The starting design is a helical minibinder of 74 residues, and its modelled complex gives it no dependable place on its target, the lipoyl-binding domain of the glycine cleavage system H-like protein from Chlamydia pneumoniae.

Starting design: SKSRIMQAFERYRKEGSIDALKIFIQIVRARLYMKRRKYAKDLKEFEKIVKETDINDVEEFFKKLGEFVKRVFN

Target: VVRLGLTEKMQKNLGAILHVDLPSVGSLCKEGEVLVILESSKSAIEVLSPVSGEVIDINLDLVDNPQKINEAPEGEGWLAVVR

The two are predicted to dock like this:
Amino acid sequence: VVRLGLTEKMQKNLGAILHVDLPSVGSLCKEGEVLVILESSKSAIEVLSPVSGEVIDINLDLVDNPQKINEAPEGEGWLAVVR
Amino acid sequence: SKSRIMQAFERYRKEGSIDALKIFIQIVRARLYMKRRKYAKDLKEFEKIVKETDINDVEEFFKKLGEFVKRVFN
Repeated sequence: VVRLGLTEKMQKNLGAILHVDLPSVGSLCKEGEVLVILESSKSAIEVLSPVSGEVIDINLDLVDNPQKINEAPEGEGWLAVVR
Repeated sequence: SKSRIMQAFERYRKEGSIDALKIFIQIVRARLYMKRRKYAKDLKEFEKIVKETDINDVEEFFKKLGEFVKRVFN
């Protein structure tokens, strides 16, 4: 079971995150495939899955509070859980 | 209710800049790659649109992308 999020260094390079496109719970992902899409004022950012597995949880709080990815990427700004 | 890709389309088309268009192109490409086996034919069509449409003709580009996204993602 892997809880996925950005590192502090990664979020600093991206700027403010304005929207997030999370996978569906129950969907399957493969290592290296796009798992999450982040939108900033300047670009769309692909977050690739580091593992193959099933998405078992997503951080729905980010739908209304995408800035948590910047504020606490390794804490409240987590993205998804894959098993 | 309106899909997330259509919500993104509306946001970026309203802004209407070349930068907004480039961001939306990236979003569409990423969505197609999420399930690239399912969207293999659509990826080819998408890349043809990107190649053949003038980036400076922003409204025409958004029009073509909107028609594509509506058909492919519902």

All structures and effects on binding here are computed, not measured, and reflect how a structure prediction model rates the interface. Each step makes one substitution in the current lead, the best design so far, and is compared with it.

Step 1. The binder's Gln26 lies in helix 2, with no contacts that can be trusted. What does Q26H, which swaps its amide for a ring, do?

Result: The variant scores below the starting design. Its placement is still uncertain, so contacts cannot explain the drop.

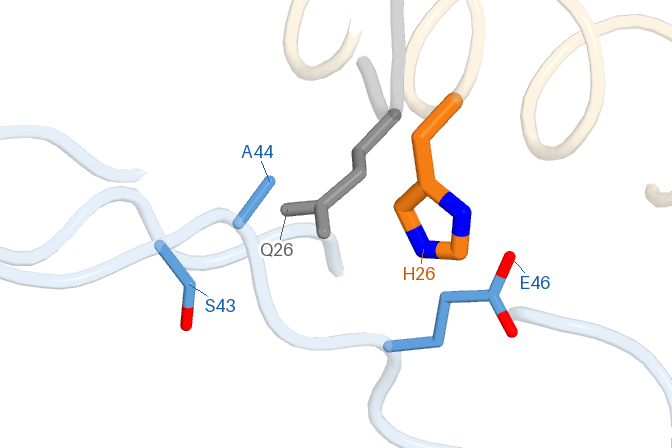
Q26H near target Ser43, Ala44 and Glu46, with the old side chain in gray, the new one in orange and target residues in blue. Here and below, any dashes link polar atoms that lie close in one sampled model; the text goes by what most predictions agree on, which may be fewer bonds.

Step 2. The binder's Ile23, also in helix 2, has no clear partner either. How does trimming it by one carbon with I23V fare?

Result: The substitution is predicted to be harmful. Valine offers less nonpolar surface, but without a settled complex the cause remains open.

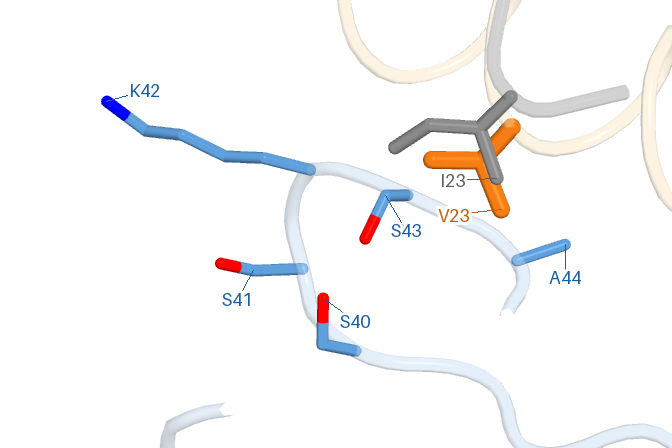
I23V beside the target stretch from Ser40 to Ala44.

Step 3. What if I23D puts a negative charge in place of the same isoleucine?

Result: Aspartate also scores below the starting design. The binder again finds no definite position, leaving no contact to blame.

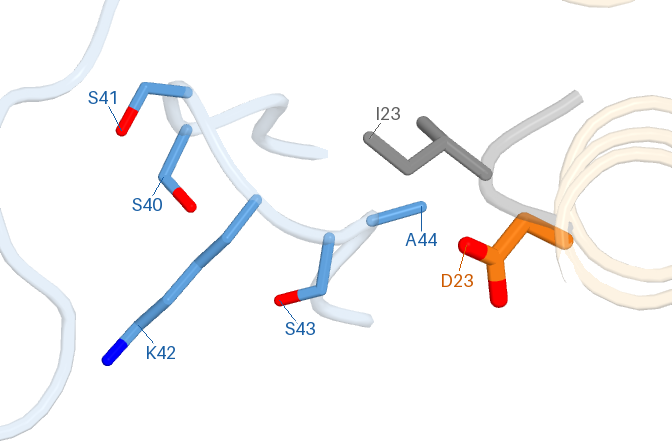
I23D with target Ser40, Ser41, Lys42, Ser43 and Ala44.

Step 4. Met34 ends the binder's helix 2, its partners undetermined. How does M34V, with its short, branched side chain, compare?

Result: It is predicted to be harmful, and the docking stays unreliable. Valine generally suits helices less well than methionine, which may contribute.

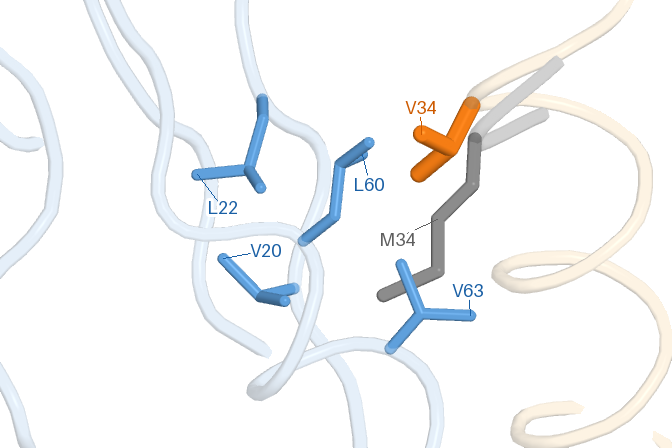
M34V, with the old binder laid onto the new pose, near target Val20, Leu22, Leu60 and Val63.

Step 5. Leucine is closer to methionine in size and sits comfortably in helices. What happens with M34L?

Result: This variant, too, scores below the starting design, with no trustworthy placement. Helix preference alone therefore seems unlikely to explain the position's behaviour.

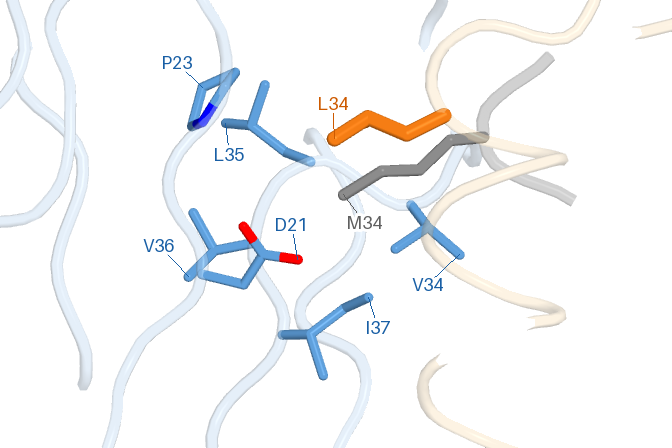
M34L near target Asp21, Pro23 and Val34 through Ile37.

Step 6. Arg31, in the binder's helix 2, has no assignable contacts. What follows from R31K, which keeps the positive charge on a slimmer side chain?

Result: The variant scores slightly above the starting design and becomes the current lead. The binder now takes a defined position, with Lys31 forming a salt bridge to target Asp21 and resting against target Ile37. Lysine may fit between these neighbours more easily than arginine, though the gain is small.

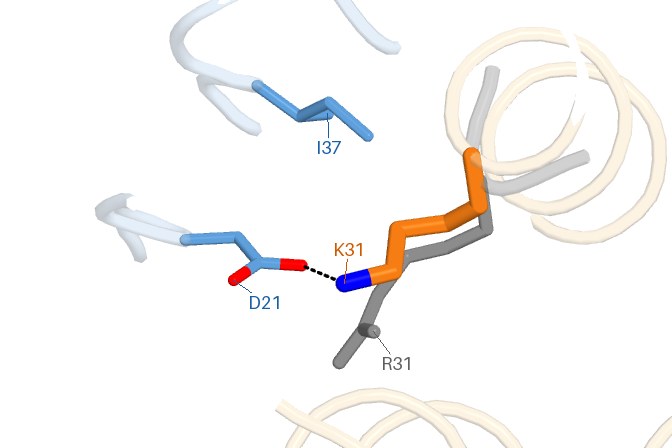
R31K with target Asp21 and Ile37.

Step 7. In the binder's helix 1, Arg4 hydrogen-bonds to the backbone of target Val20 and lies against target Asp21. What is the effect of R4Y?

Result: It scores far above the current lead and is carried forward, giving R4Y+R31K. Tyr4 lies against target Val20, Asp21 and Glu39 and hydrogen-bonds to Glu39. The likely advantage is a rigid ring that covers this strand surface while still offering the carboxylate a polar partner.

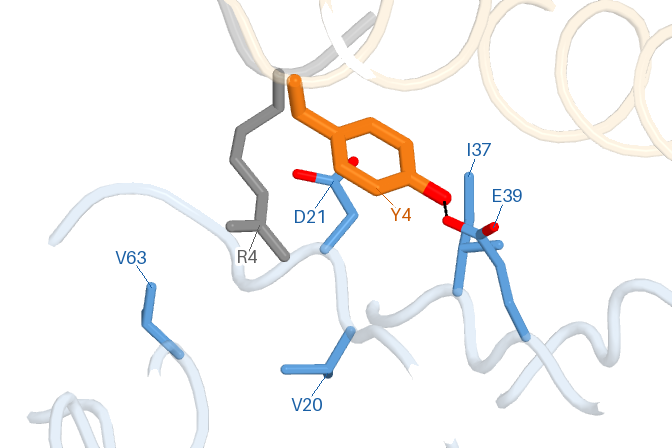
R4Y among target Val20, Asp21, Ile37, Glu39 and Val63.

Step 8. The binder's Gln26 now makes a hydrogen bond to the backbone of target Ala44. How does the nonpolar Q26V fare?

Result: It is predicted to be very harmful. Val26 touches target Ala44, but its side chain cannot hydrogen-bond. Binder Ile23 and Ile27 also meet Ala44, and binder Met34 reaches target Val36, while Ile23 leaves target Lys42. The added packing apparently cannot replace the bond. Since histidine also fell short, albeit in the starting design, glutamine's particular reach and geometry may matter.

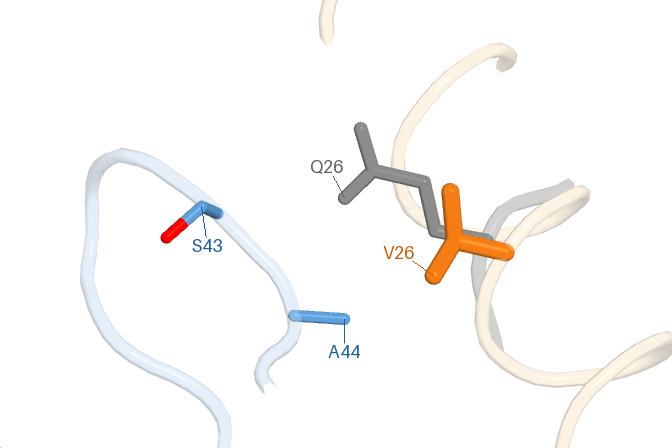
Q26V beside target Ser43 and Ala44.

Step 9. In the current lead, binder Met34 nestles against target Val34 and Ile37. What does M34L do in this setting?

Result: The variant scores far below the lead, and the binder loses its defined position. Taken with the earlier valine and leucine results, this suggests that the nonpolar patch suits a flexible, unbranched chain.

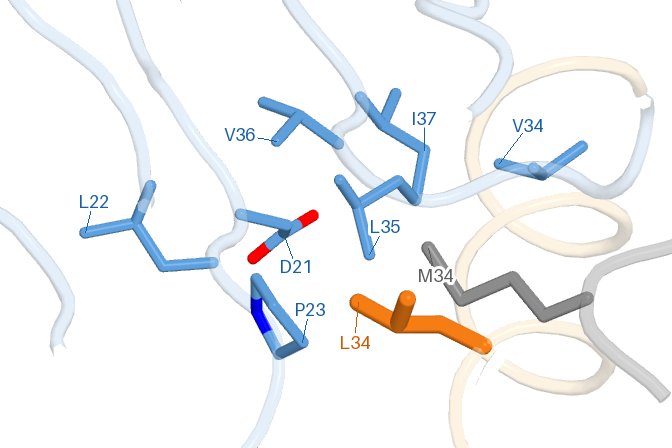
M34L with target Asp21 through Pro23 and Val34 through Ile37.

Step 10. Tyr12, in the binder's helix 1, leans on target Glu39 and hydrogen-bonds to it. What happens when Y12R places a positive charge there?

Result: The substitution is predicted to be harmful. Arg12 keeps contact with Glu39, forms a salt bridge to it and hydrogen-bonds to the backbone of target Ser40. Contacts also appear at target Val36 and Gly32, but binder Tyr4 stops packing against Glu39. Disturbing the two tyrosines around that glutamate may cost more than the new charge pair returns.

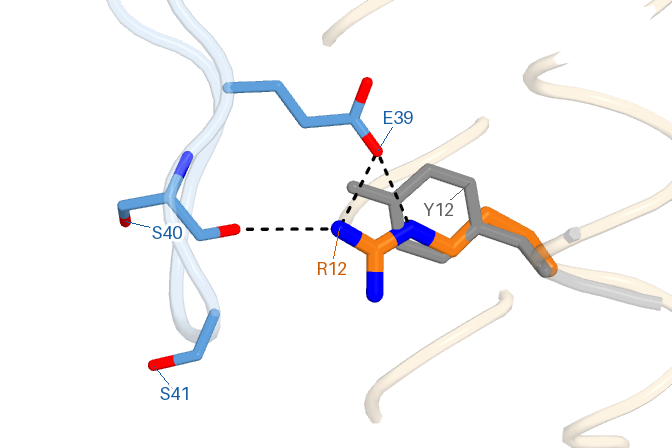
Y12R near target Glu39, Ser40 and Ser41.

Step 11. Ala30, in the binder's helix 2, sits against target Ile37 and Glu46. How does the larger side chain of A30L compare?

Result: It scores below the current lead. Leu30 keeps both contacts and adds target Ala44, but binder Lys35 loses its hydrogen bond to the backbone of target Leu28, and binder Arg37 moves away from target Lys30. The extra bulk plausibly lifts the following loop from the target.

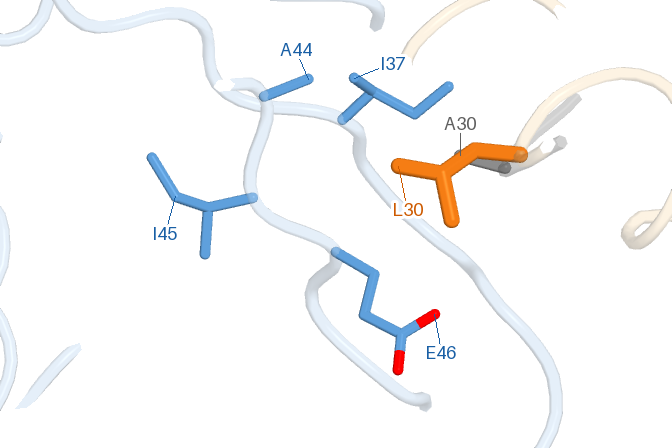
A30L with target Ile37, Ala44, Ile45 and Glu46.

Step 12. Arg37, in the binder's loop after helix 2, lies close to target Lys30, which is also positive. What does R37D do?

Result: It is predicted to be helpful, and the current lead becomes R4Y+R31K+R37D. Asp37 forms a salt bridge with Lys30, and binder Tyr33 gains a hydrogen bond between its own backbone and that of target Val34. Turning repulsion into attraction probably lets this end of the helix settle closer.

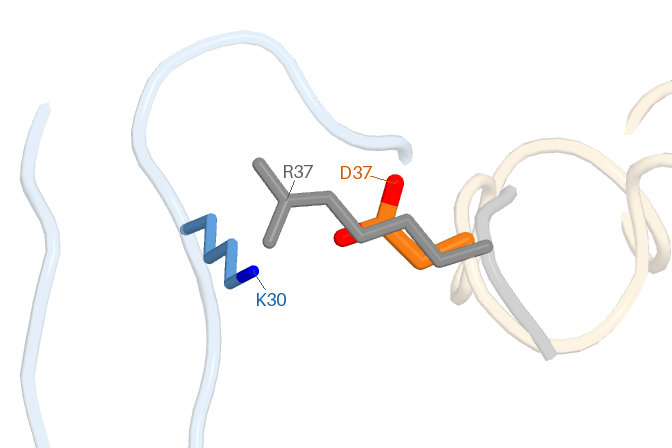
R37D beside target Lys30.

Step 13. Besides sharing that backbone bond, Tyr33 in the binder's helix 2 rests on target Val34. What comes of Y33K?

Result: The substitution is predicted to be harmless, scoring about level with the current lead, which keeps its tyrosine. Lys33 still touches Val34 and forms a salt bridge with target Glu46, while binder Met34 reaches target Val36. The backbone bond is gone, so gains and losses may cancel.

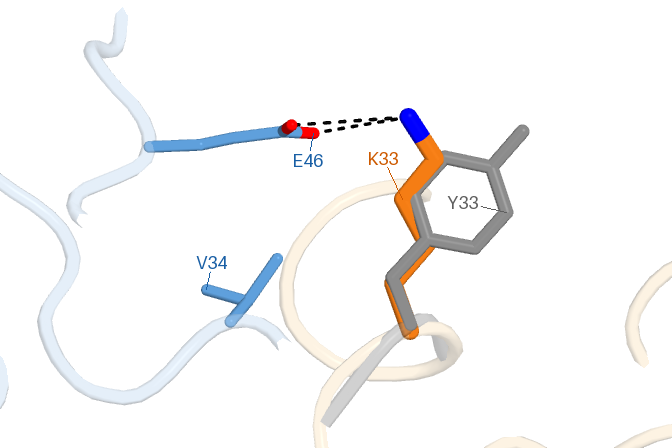
Y33K with target Val34 and Glu46.

Step 14. Binder Met34 still lies against target Val34 and Ile37. How does an aromatic ring, introduced by M34F, fare there?

Result: The variant scores far below the current lead and can no longer be placed reliably. Phenylalanine, like valine and leucine, is nonpolar, so the preference for methionine probably reflects shape and flexibility.

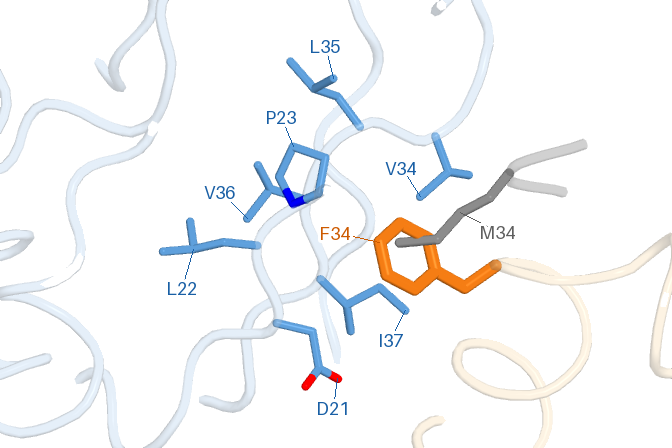
M34F near target Asp21 through Pro23 and Val34 through Ile37.

Step 15. The binder's loop residue Arg36 uses its backbone to hydrogen-bond to target Glu33. What is the effect of R36Y?

Result: It scores below the current lead. Tyr36 only grazes Glu33, and binder Tyr33 loses both its backbone bond and its packing with target Val34, although binder Met34 picks up target Val36. The new side chain seems to shift the loop, which would explain why even backbone contacts suffer.

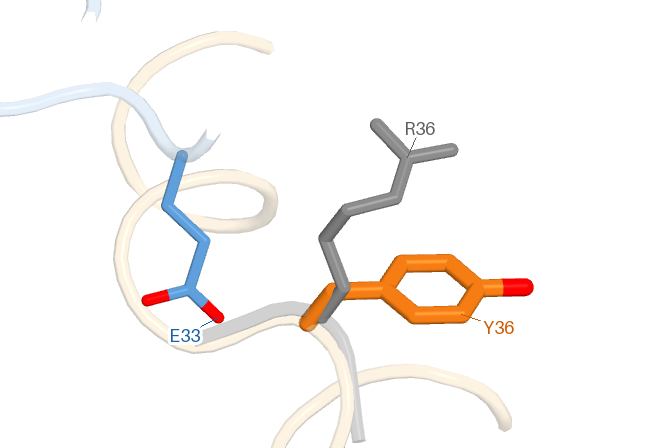
R36Y beside target Glu33.

Step 16. Binder Ile23 now rests against target Lys42 and Ser43. What happens when I23Q makes it polar?

Result: The substitution is predicted to be very harmful, and the docking becomes uncertain. Together with the valine and aspartate results in the starting design, this suggests that both the size and the nonpolar character of isoleucine count, even against polar target residues.

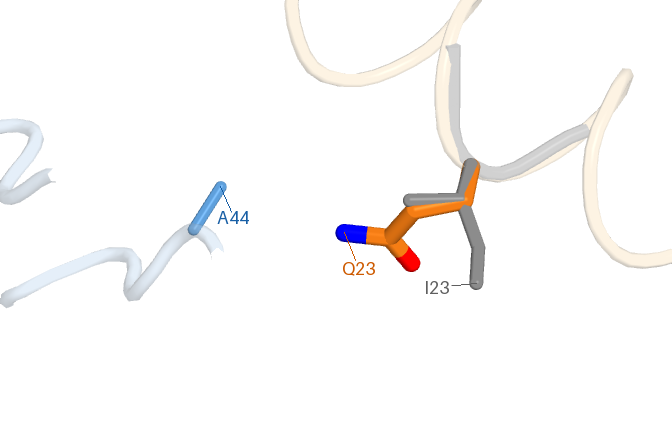
I23Q near target Ala44, with the old binder laid onto the new pose.

Step 17. Arg11, in the binder's helix 1, lies against target His19, hydrogen-bonds to it and forms a salt bridge with target Glu39. How does the charge-preserving R11K compare?

Result: It scores far below the current lead. Lys11 keeps the salt bridge but loses both interactions with His19. Binder Tyr4 now touches His19, and binder Tyr12 no longer packs against Glu39. Arginine's broad guanidinium group can probably serve two partners here, where lysine's single amino group serves one.

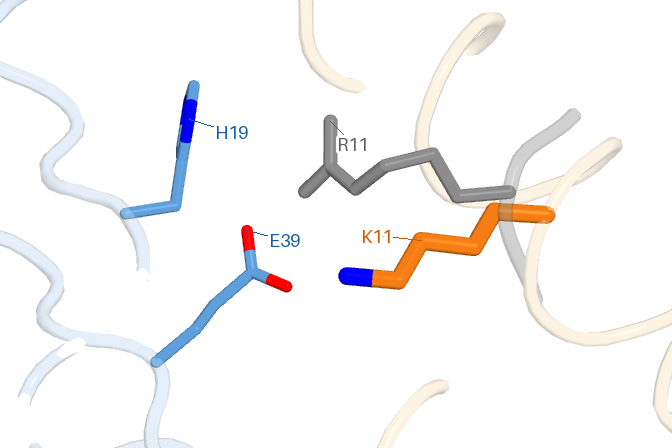
R11K with target His19 and Glu39.

The best design overall is R4Y+R31K+R37D, which scores far above the starting design and has a confidently predicted interface.

Final design: SKSYIMQAFERYRKEGSIDALKIFIQIVRAKLYMKRDKYAKDLKEFEKIVKETDINDVEEFFKKLGEFVKRVFN

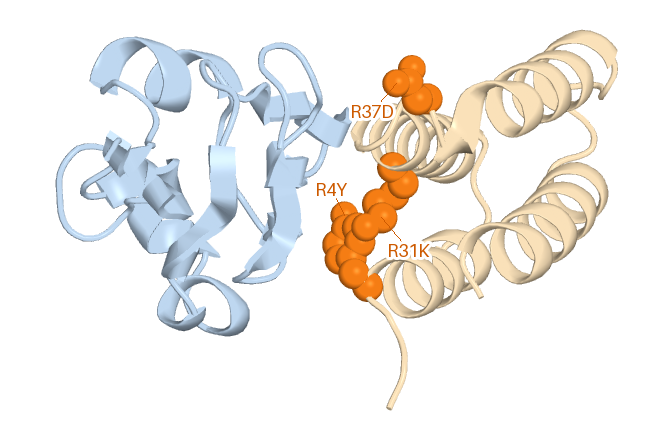
The whole final complex, with the target in pale blue, the binder in pale orange and the side chains of R4Y+R31K+R37D as orange spheres.

The predictions favor a binder whose helix 1 surrounds target Glu39, with tyrosines at positions 4 and 12 for packing and hydrogen bonds, and an arginine at 11 that also engages target His19. Along helix 2, they favor isoleucine at 23 against target Lys42 and Ser43, glutamine at 26 for the backbone of target Ala44, a small residue at 30, and flexible methionine at 34 against target Val34 and Ile37. Charges are best matched locally, with binder Lys31 facing target Asp21 and binder Asp37 facing target Lys30. Binder position 33 accepts either tyrosine or lysine.

On the binder, the predictions argue against branched or aromatic side chains at 34, smaller or polar ones at 23, histidine or valine at 26, extra bulk at 30, tyrosine at 36 and a positive charge at 37. They also disfavor arginine at 4 or 12 and lysine at 11, which suggests that around target Glu39 an opposite charge is not enough without a side chain of the right shape.